# Side-chain replacements in a nanobody against tRNA 2-thiouridine synthesizing protein B

The starting design is a nanobody (VHH) modelled against a largely hydrophobic helical face of tRNA 2-thiouridine synthesizing protein B from Tolumonas.

Target sequence: MLHVISSSPFAQTTLQNCLEFMQSDDQLVLVQDAVIATAVDKWSSILGNREVYVLHEDLQARALKAKVGKIITMEGYVDLVVTYGSPLCW

Starting nanobody: EVQLVESGGGLVQAGGSLRLSCAASGSISSYRAMGWYRQAPGKQRVVVASITSSGYTSYSNSVKGRFTISRDNAKNTVYLQMNSLKPEDTAVYYCWLISRSFTFYWGQGTQVTVSS

The two are predicted to dock like this:
Amino acid sequence: MLHVISSSPFAQTTLQNCLEFMQSDDQLVLVQDAVIATAVDKWSSILGNREVYVLHEDLQARALKAKVGKIITMEGYVDLVVTYGSPLCW
Amino acid sequence: EVQLVESGGGLVQAGGSLRLSCAASGSISSYRAMGWYRQAPGKQRVVVASITSSGYTSYSNSVKGRFTISRDNAKNTVYLQMNSLKPEDTAVYYCWLISRSFTFYWGQGTQVTVSS
Repeated sequence: MLHVISSSPFAQTTLQNCLEFMQSDDQLVLVQDAVIATAVDKWSSILGNREVYVLHEDLQARALKAKVGKIITMEGYVDLVVTYGSPLCW
Repeated sequence: EVQLVESGGGLVQAGGSLRLSCAASGSISSYRAMGWYRQAPGKQRVVVASITSSGYTSYSNSVKGRFTISRDNAKNTVYLQMNSLKPEDTAVYYCWLISRSFTFYWGQGTQVTVSS
């Protein structure tokens, strides 16, 4: 299953809730304000070696550099949806 | 809710051209991206072309220089101009749209058949 998180983990608990809900072969995409989780020490540690995708344009718009995760474009997001099906958006 | 309607598919000889259209209907004031993917019988689905709401286009290597994606934002419509068609372009072509909330929509598909 594909999961999409858009809210900052500092503003809402949705990323934390999603990580508790996910199964080991689920895929995680961070967009909009959620991209900050790849760029700060607390959340990069929590995400660790988990395969996490992060949208390039949202990092760029916020002047953030990801410390973890695989940076994808909008085309990369489409590839994930075509592969894993319609996402659960938190 | 958004619905996508593809048109313009058909049978064409190798070297020929087709123009696909995809109209988005429903209550959608903006989108993040639209595009096309295709699936040939027994093959994996592959993204063919995309266009973002800002106008940035992207193409798979197999179609670069032959296919052109364009859009009419006033009509929420995207087009795929397919030139220099080859038998390996034979597939069902699906239009897709990504909403502002990252919800993914796709249509019923349109068959493109390229004969040698």

All structures and effects on binding here come from computation, not experiment. Residues are numbered sequentially along each chain, not by an antibody scheme.

In CDR3, Phe102 nestles among target Val31, Gln32, Leu55, Met74 and Tyr77, and its backbone hydrogen-bonds to that tyrosine. Ile98 rests on target Met74, Tyr77 and Val78, and Phe104 on target Val81. Framework residues Tyr37, Val47 and Trp96 cover target Val78 and Val82, while Arg45 hydrogen-bonds to the latter's backbone. Arg32 in CDR1 leans on target Met74, and Ser58 in CDR2 hydrogen-bonds to target Glu75.

## S58A, I98R, F104Y

Computed binding goes down sharply, and the mutant has no reliable pose. A likely cause is the charge that Arg98 brings to a nonpolar patch, though Ala58 also cannot keep the hydrogen bond to target Glu75.

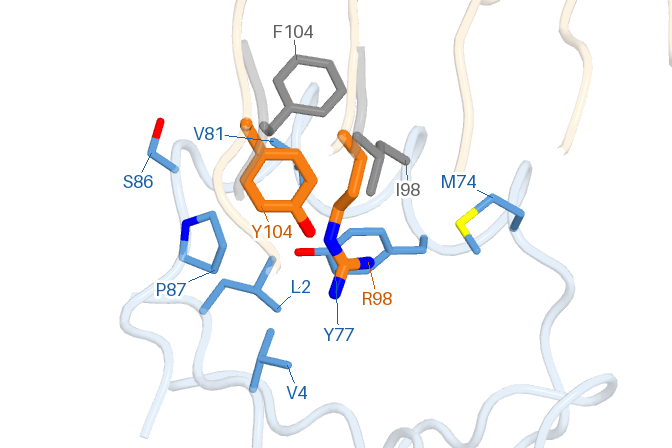
F104Y and I98R laid onto the earlier pose near target Met74, Tyr77 and Val81, with old side chains gray, new ones orange and target residues blue. In every panel, a dashed line is a polar contact in that particular model; the text counts only contacts that most of the models share.

## S54N, T103A

The prediction is essentially unchanged, so the starting design remains the running best. Neither position had a steady partner, and Ala103 now only grazes target Cys89.

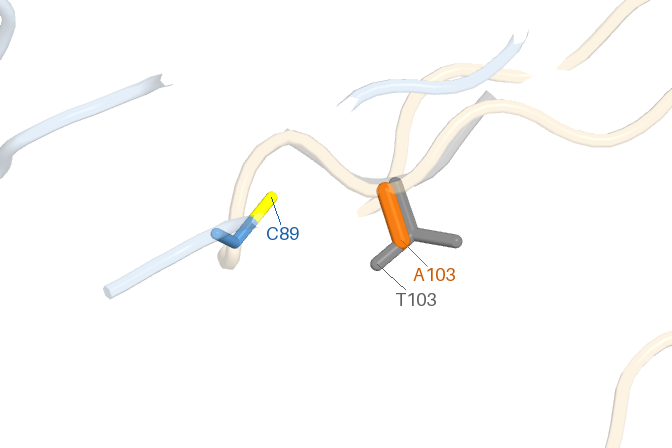
T103A beside target Cys89.

## R32Y, I98Y, F104L

This mutant comes out far behind in the prediction and cannot be placed with confidence. Tyrosine may be too bulky for the space Ile98 fills against the target helix, but the other replacements also alter contact residues.

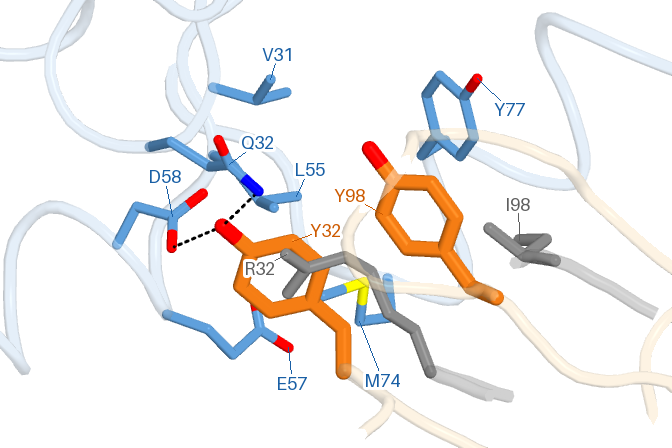
I98Y and R32Y near target Gln32, Leu55, Met74 and Tyr77.

## S58R, I98F, R100G

These replacements are computed to be strongly unfavorable, leaving the pose uncertain. Arg100 only brushed target Gln32, so suspicion falls more on the ring at position 98 or the long arginine replacing Ser58.

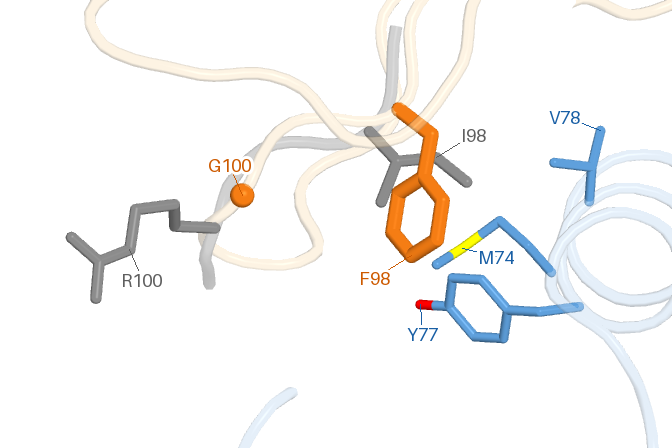
I98F and R100G with target Met74, Tyr77 and Val78.

## R100M, S101G, F102I

The CDR3 changes are predicted to weaken binding, and no dependable pose emerges. Isoleucine probably fills the Phe102 pocket less well than a flat ring, and glycine may loosen the loop.

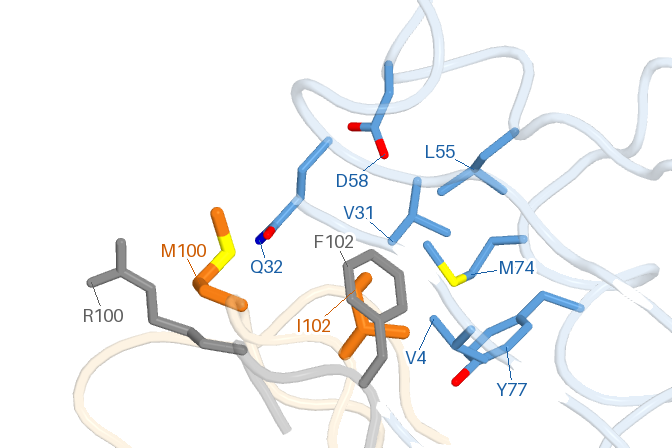
F102I and R100M near target Val31, Gln32, Leu55 and Tyr77.

## R32E, I98L, F102W

Computed binding falls steeply. All three original residues touched target Met74, but without a trustworthy pose, contacts cannot show which replacement is responsible.

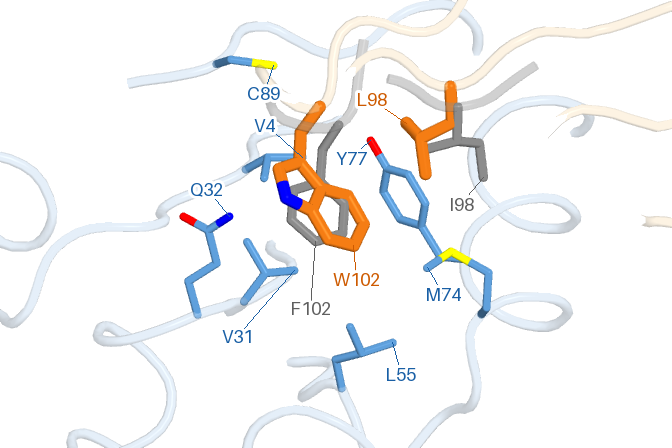
F102W and I98L near target Val31, Leu55, Met74 and Tyr77.

## I98V, F102W

This pair comes out ahead in the prediction and becomes the running best. Trp102 keeps the phenylalanine's contacts, reaches target Val4 and adds a hydrogen bond to target Gln32. The smaller Val98 retains only target Tyr77, while binder Ala33 settles against target Met74.

The larger indole, with its NH donor, plausibly suits a nonpolar pocket with a polar edge, and valine may leave it room. Since the previous mutant also carried Trp102, its loss points to R32E, I98L or their combination with tryptophan.

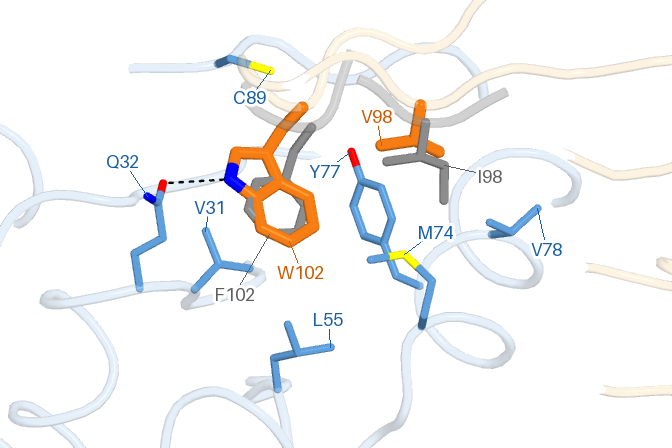
F102W and I98V among target Val31, Gln32, Leu55, Met74 and Tyr77.

## R32M, S58N, W102Y

The prediction puts this mutant far behind, with no settled pose. Tyrosine remains aromatic but probably cannot reproduce the indole's fit or its hydrogen bond to target Gln32. The other replacements may add to the loss.

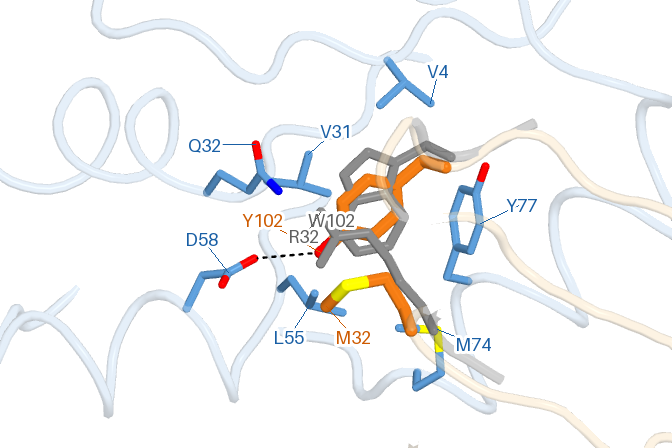
W102Y and R32M near target Val4, Gln32, Met74 and Tyr77.

## S58F, W102Y, F104Y

Binding is predicted to weaken greatly, and the nanobody's placement is unresolved. Besides losing the indole, the mutant trades polar Ser58 for a bulky ring. It also adds a hydroxyl where Phe104 meets target Val78, Val81 and Val82, whose side chains offer no hydrogen-bond partner.

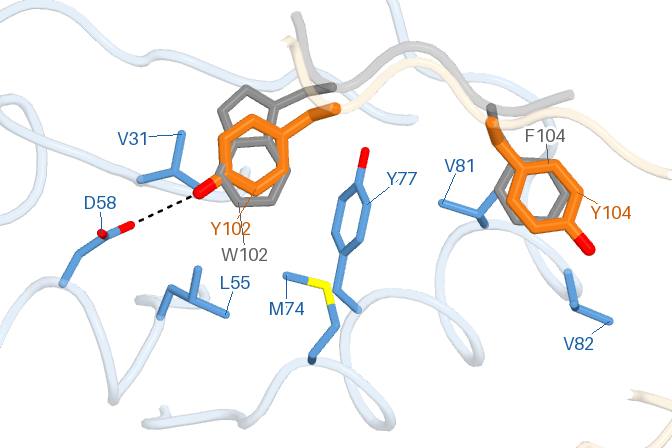
W102Y and F104Y near target Leu55, Tyr77, Val81 and Val82.

## T52L, Y56K, S99A

Computed binding goes up, and all three replacements carry forward. None of the old residues had a steady target contact. Leu52 now lies against target Met74, a hydrophobic pairing that may explain the gain, although Lys56 and Ala99 could help without lasting contacts in this model.

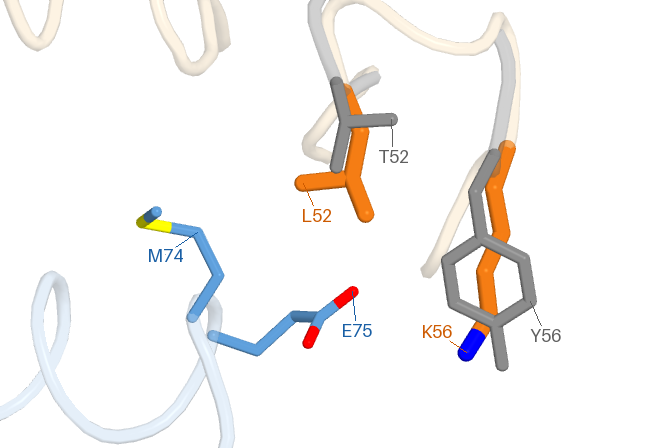
T52L and Y56K near target Met74 and Glu75.

## S30R, S53R, T57I

The combination is computed to be favorable and takes over as the running best. These positions make no steady target contact before or after, though binder Val98 now reaches target Met74. Direct contacts do not explain the gain. Altered loop shape or long-range attraction to the acidic target might.

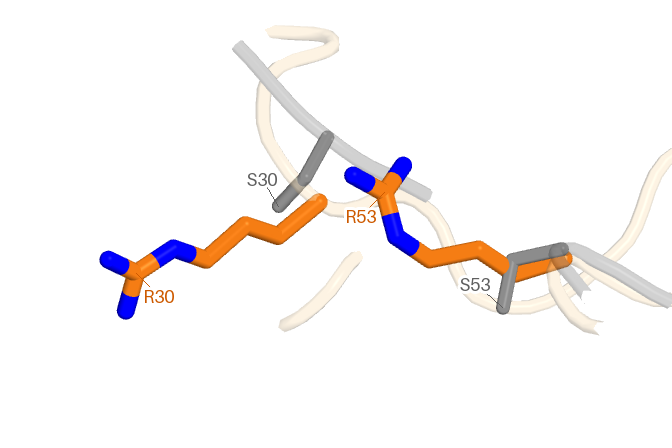
S30R and S53R, with no target residue close enough to draw.

## S50P, W102R

Predicted binding drops heavily, and no pose is convincing. Arg102 would put a charge in the mostly nonpolar tryptophan pocket. Ser50 only skimmed target Glu75, but proline there could distort the start of CDR2.

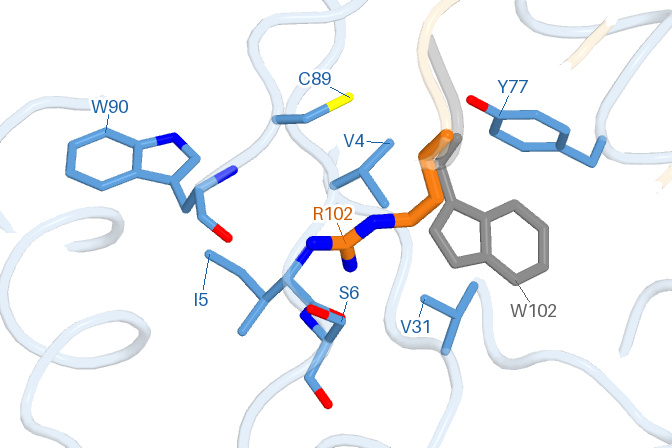
W102R laid onto the earlier pose near target Val4, Val31, Tyr77 and Cys89.

## R32G, A33I, F104E

This mutant is computed to be highly unfavorable and lacks a well-defined pose. Arg32 and Ala33 touched the target only lightly, so the carboxylate replacing Phe104 beside target Val81 is a likely culprit, perhaps alongside crowding by Ile33.

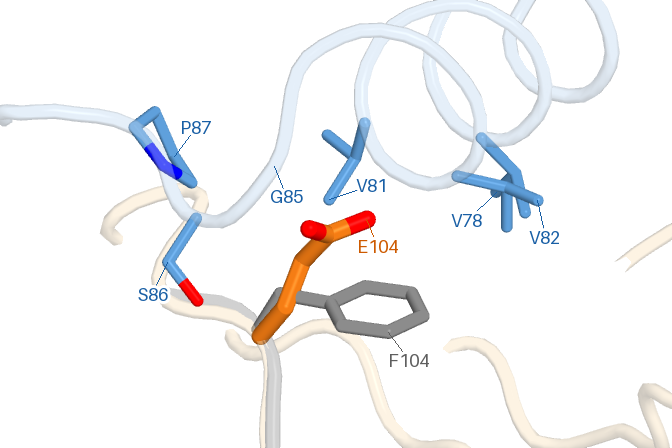
F104E laid onto the earlier pose near target Val78, Val81 and Val82.

## K56L, V98K, F104S

Computed binding goes far down, and the nanobody moves to a different pose. In the running best, Lys56 now forms a salt bridge with target Glu75, while Val98 and Phe104 cover the helix. In the mutant, Leu56 instead meets target Thr13, Gln16 and Asn17, Lys98 engages target Phe21, and Ser104 makes only glancing contact. Swapping polar and nonpolar character probably spoils the match to the original site.

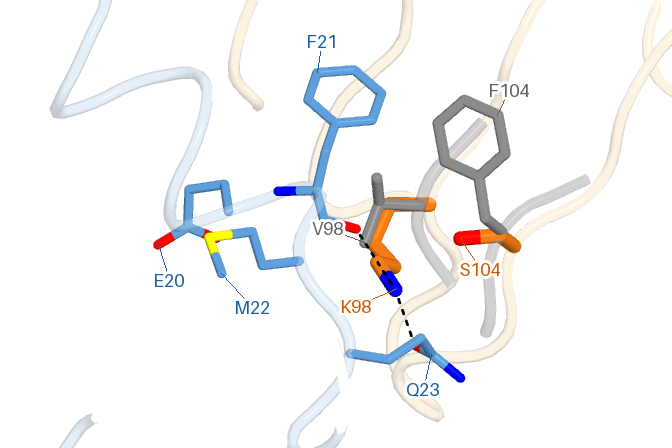
V98K and F104S, with the old binder laid onto the new pose, near target Glu20, Phe21, Met22 and Gln23.

## M34V, L52Y

Together these are predicted to strengthen binding, giving a new running best. Tyr52 spans target Met74 and Glu75, where leucine covered only the methionine. Binder Ser58 loses its hydrogen bond to that glutamate, but Arg45 regains its bond to the backbone of target Val82, which Phe104 also contacts. The broader ring seems the likelier contributor, though Val34, with no steady contact, may act indirectly.

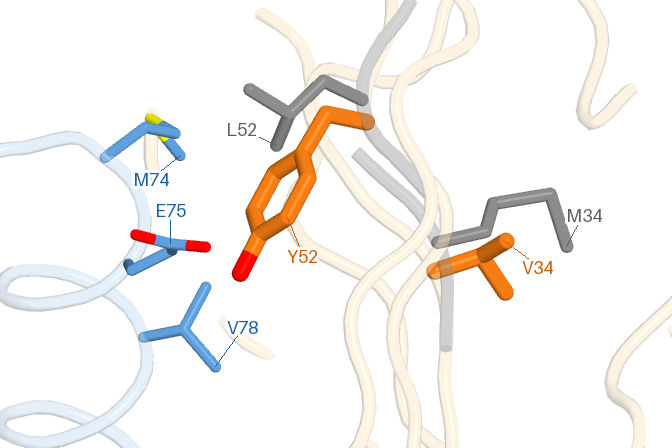
L52Y and M34V with target Met74, Glu75 and Val78.

## Y52T, T103L

The pair comes out far behind in the prediction. Thr52 still touches target Met74 but no longer covers Glu75. Leu103 gains target Pro87 and Cys89, and binder Ala33 gains target Met74. Either these additions cannot make up for the missing ring, or Leu103 carries its own cost.

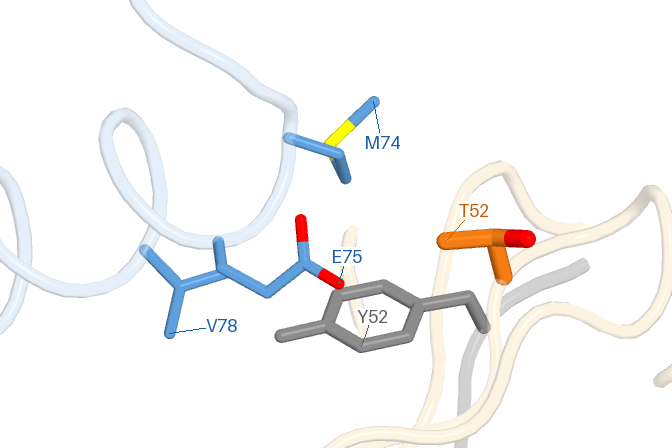
Y52T beside target Met74, Glu75 and Val78.

## Y52N, K56N, F104M

A large loss of binding is computed. The asparagines give up both the packing on target Met74 and Glu75 and the salt bridge, and the restored hydrogen bond from binder Ser58 apparently cannot compensate. Met104 touches target Val78 and Val81 but loses Val82 and the backbone hydrogen bond that Phe104 makes to target Ser86. Binder Arg45 and Val47 also lose contacts with target Val82.

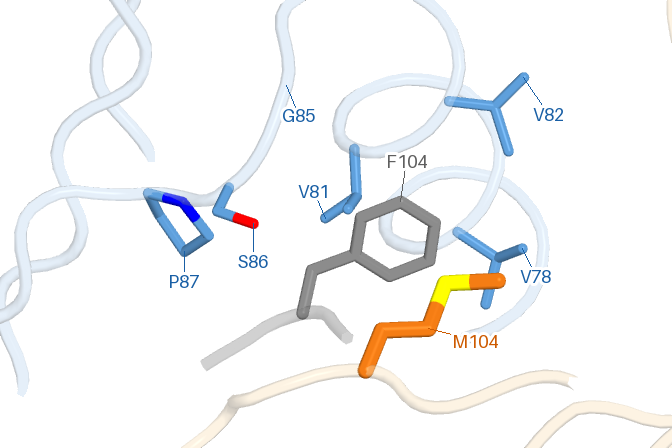
F104M near target Val78, Val81, Val82 and Ser86.

## R32V, Y52G, F104L

These replacements are predicted to weaken binding severely. Gly52 has no side chain to cover the helix, though binder Val32 and Ala33 now rest on target Met74. Leu104, like methionine, trades target Val82 and Ser86 for Val78, and binder Tyr37, Arg45 and Val47 all lose contacts with target Val82. The Phe104 ring may therefore help seat the framework.

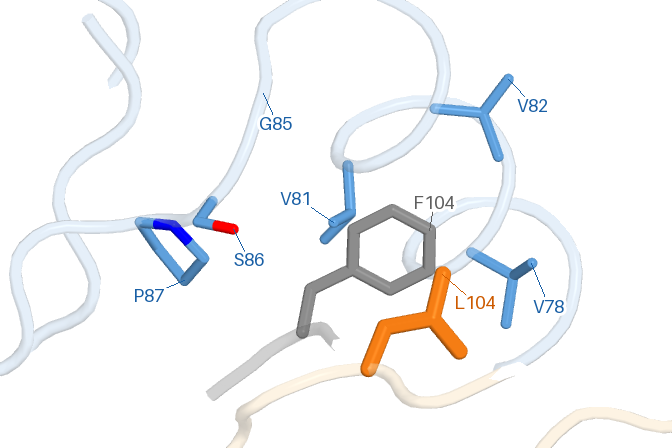
F104L near target Val78, Val81, Val82 and Ser86.

## The resulting design

The overall best is the M34V, L52Y mutant, which also carries S30R, S53R, Y56K, T57I, I98V, S99A and F102W. It comes out far ahead of the start in the prediction, with a confidently modelled interface.

Its sequence: EVQLVESGGGLVQAGGSLRLSCAASGSISRYRAVGWYRQAPGKQRVVVASIYRSGKISYSNSVKGRFTISRDNAKNTVYLQMNSLKPEDTAVYYCWLVARSWTFYWGQGTQVTVSS

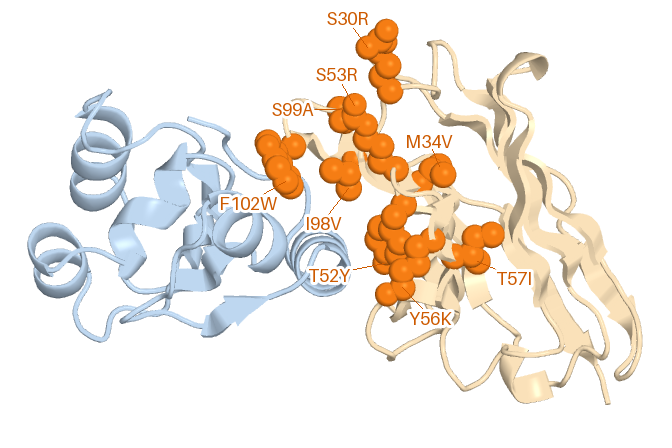
The whole final complex, with the target pale blue, the binder pale orange and side chains that differ from the start as orange spheres.

## What this target wants from a binder

The predictions favor aromatic side chains at three binder positions. Trp102 fills the pocket formed by target Val4, Val31, Leu55, Met74 and Tyr77 and hydrogen-bonds to Gln32. Tyr52 covers target Met74 and Glu75, and Phe104 covers target Val81 and Val82.

Around them, the models favor a compact, branched valine at binder position 98 and a lysine at 56 to pair with target Glu75. The unchanged framework residues Tyr37, Arg45, Val47, Trp96 and Trp106 complete the interface along target Val78, Val82 and Ser86.

The predictions disfavor charges at binder positions 98, 102 and 104, rings at 98, small side chains at 52, and any tested substitute for Phe104. Because every mutant combines replacements, these single-position preferences remain inferences.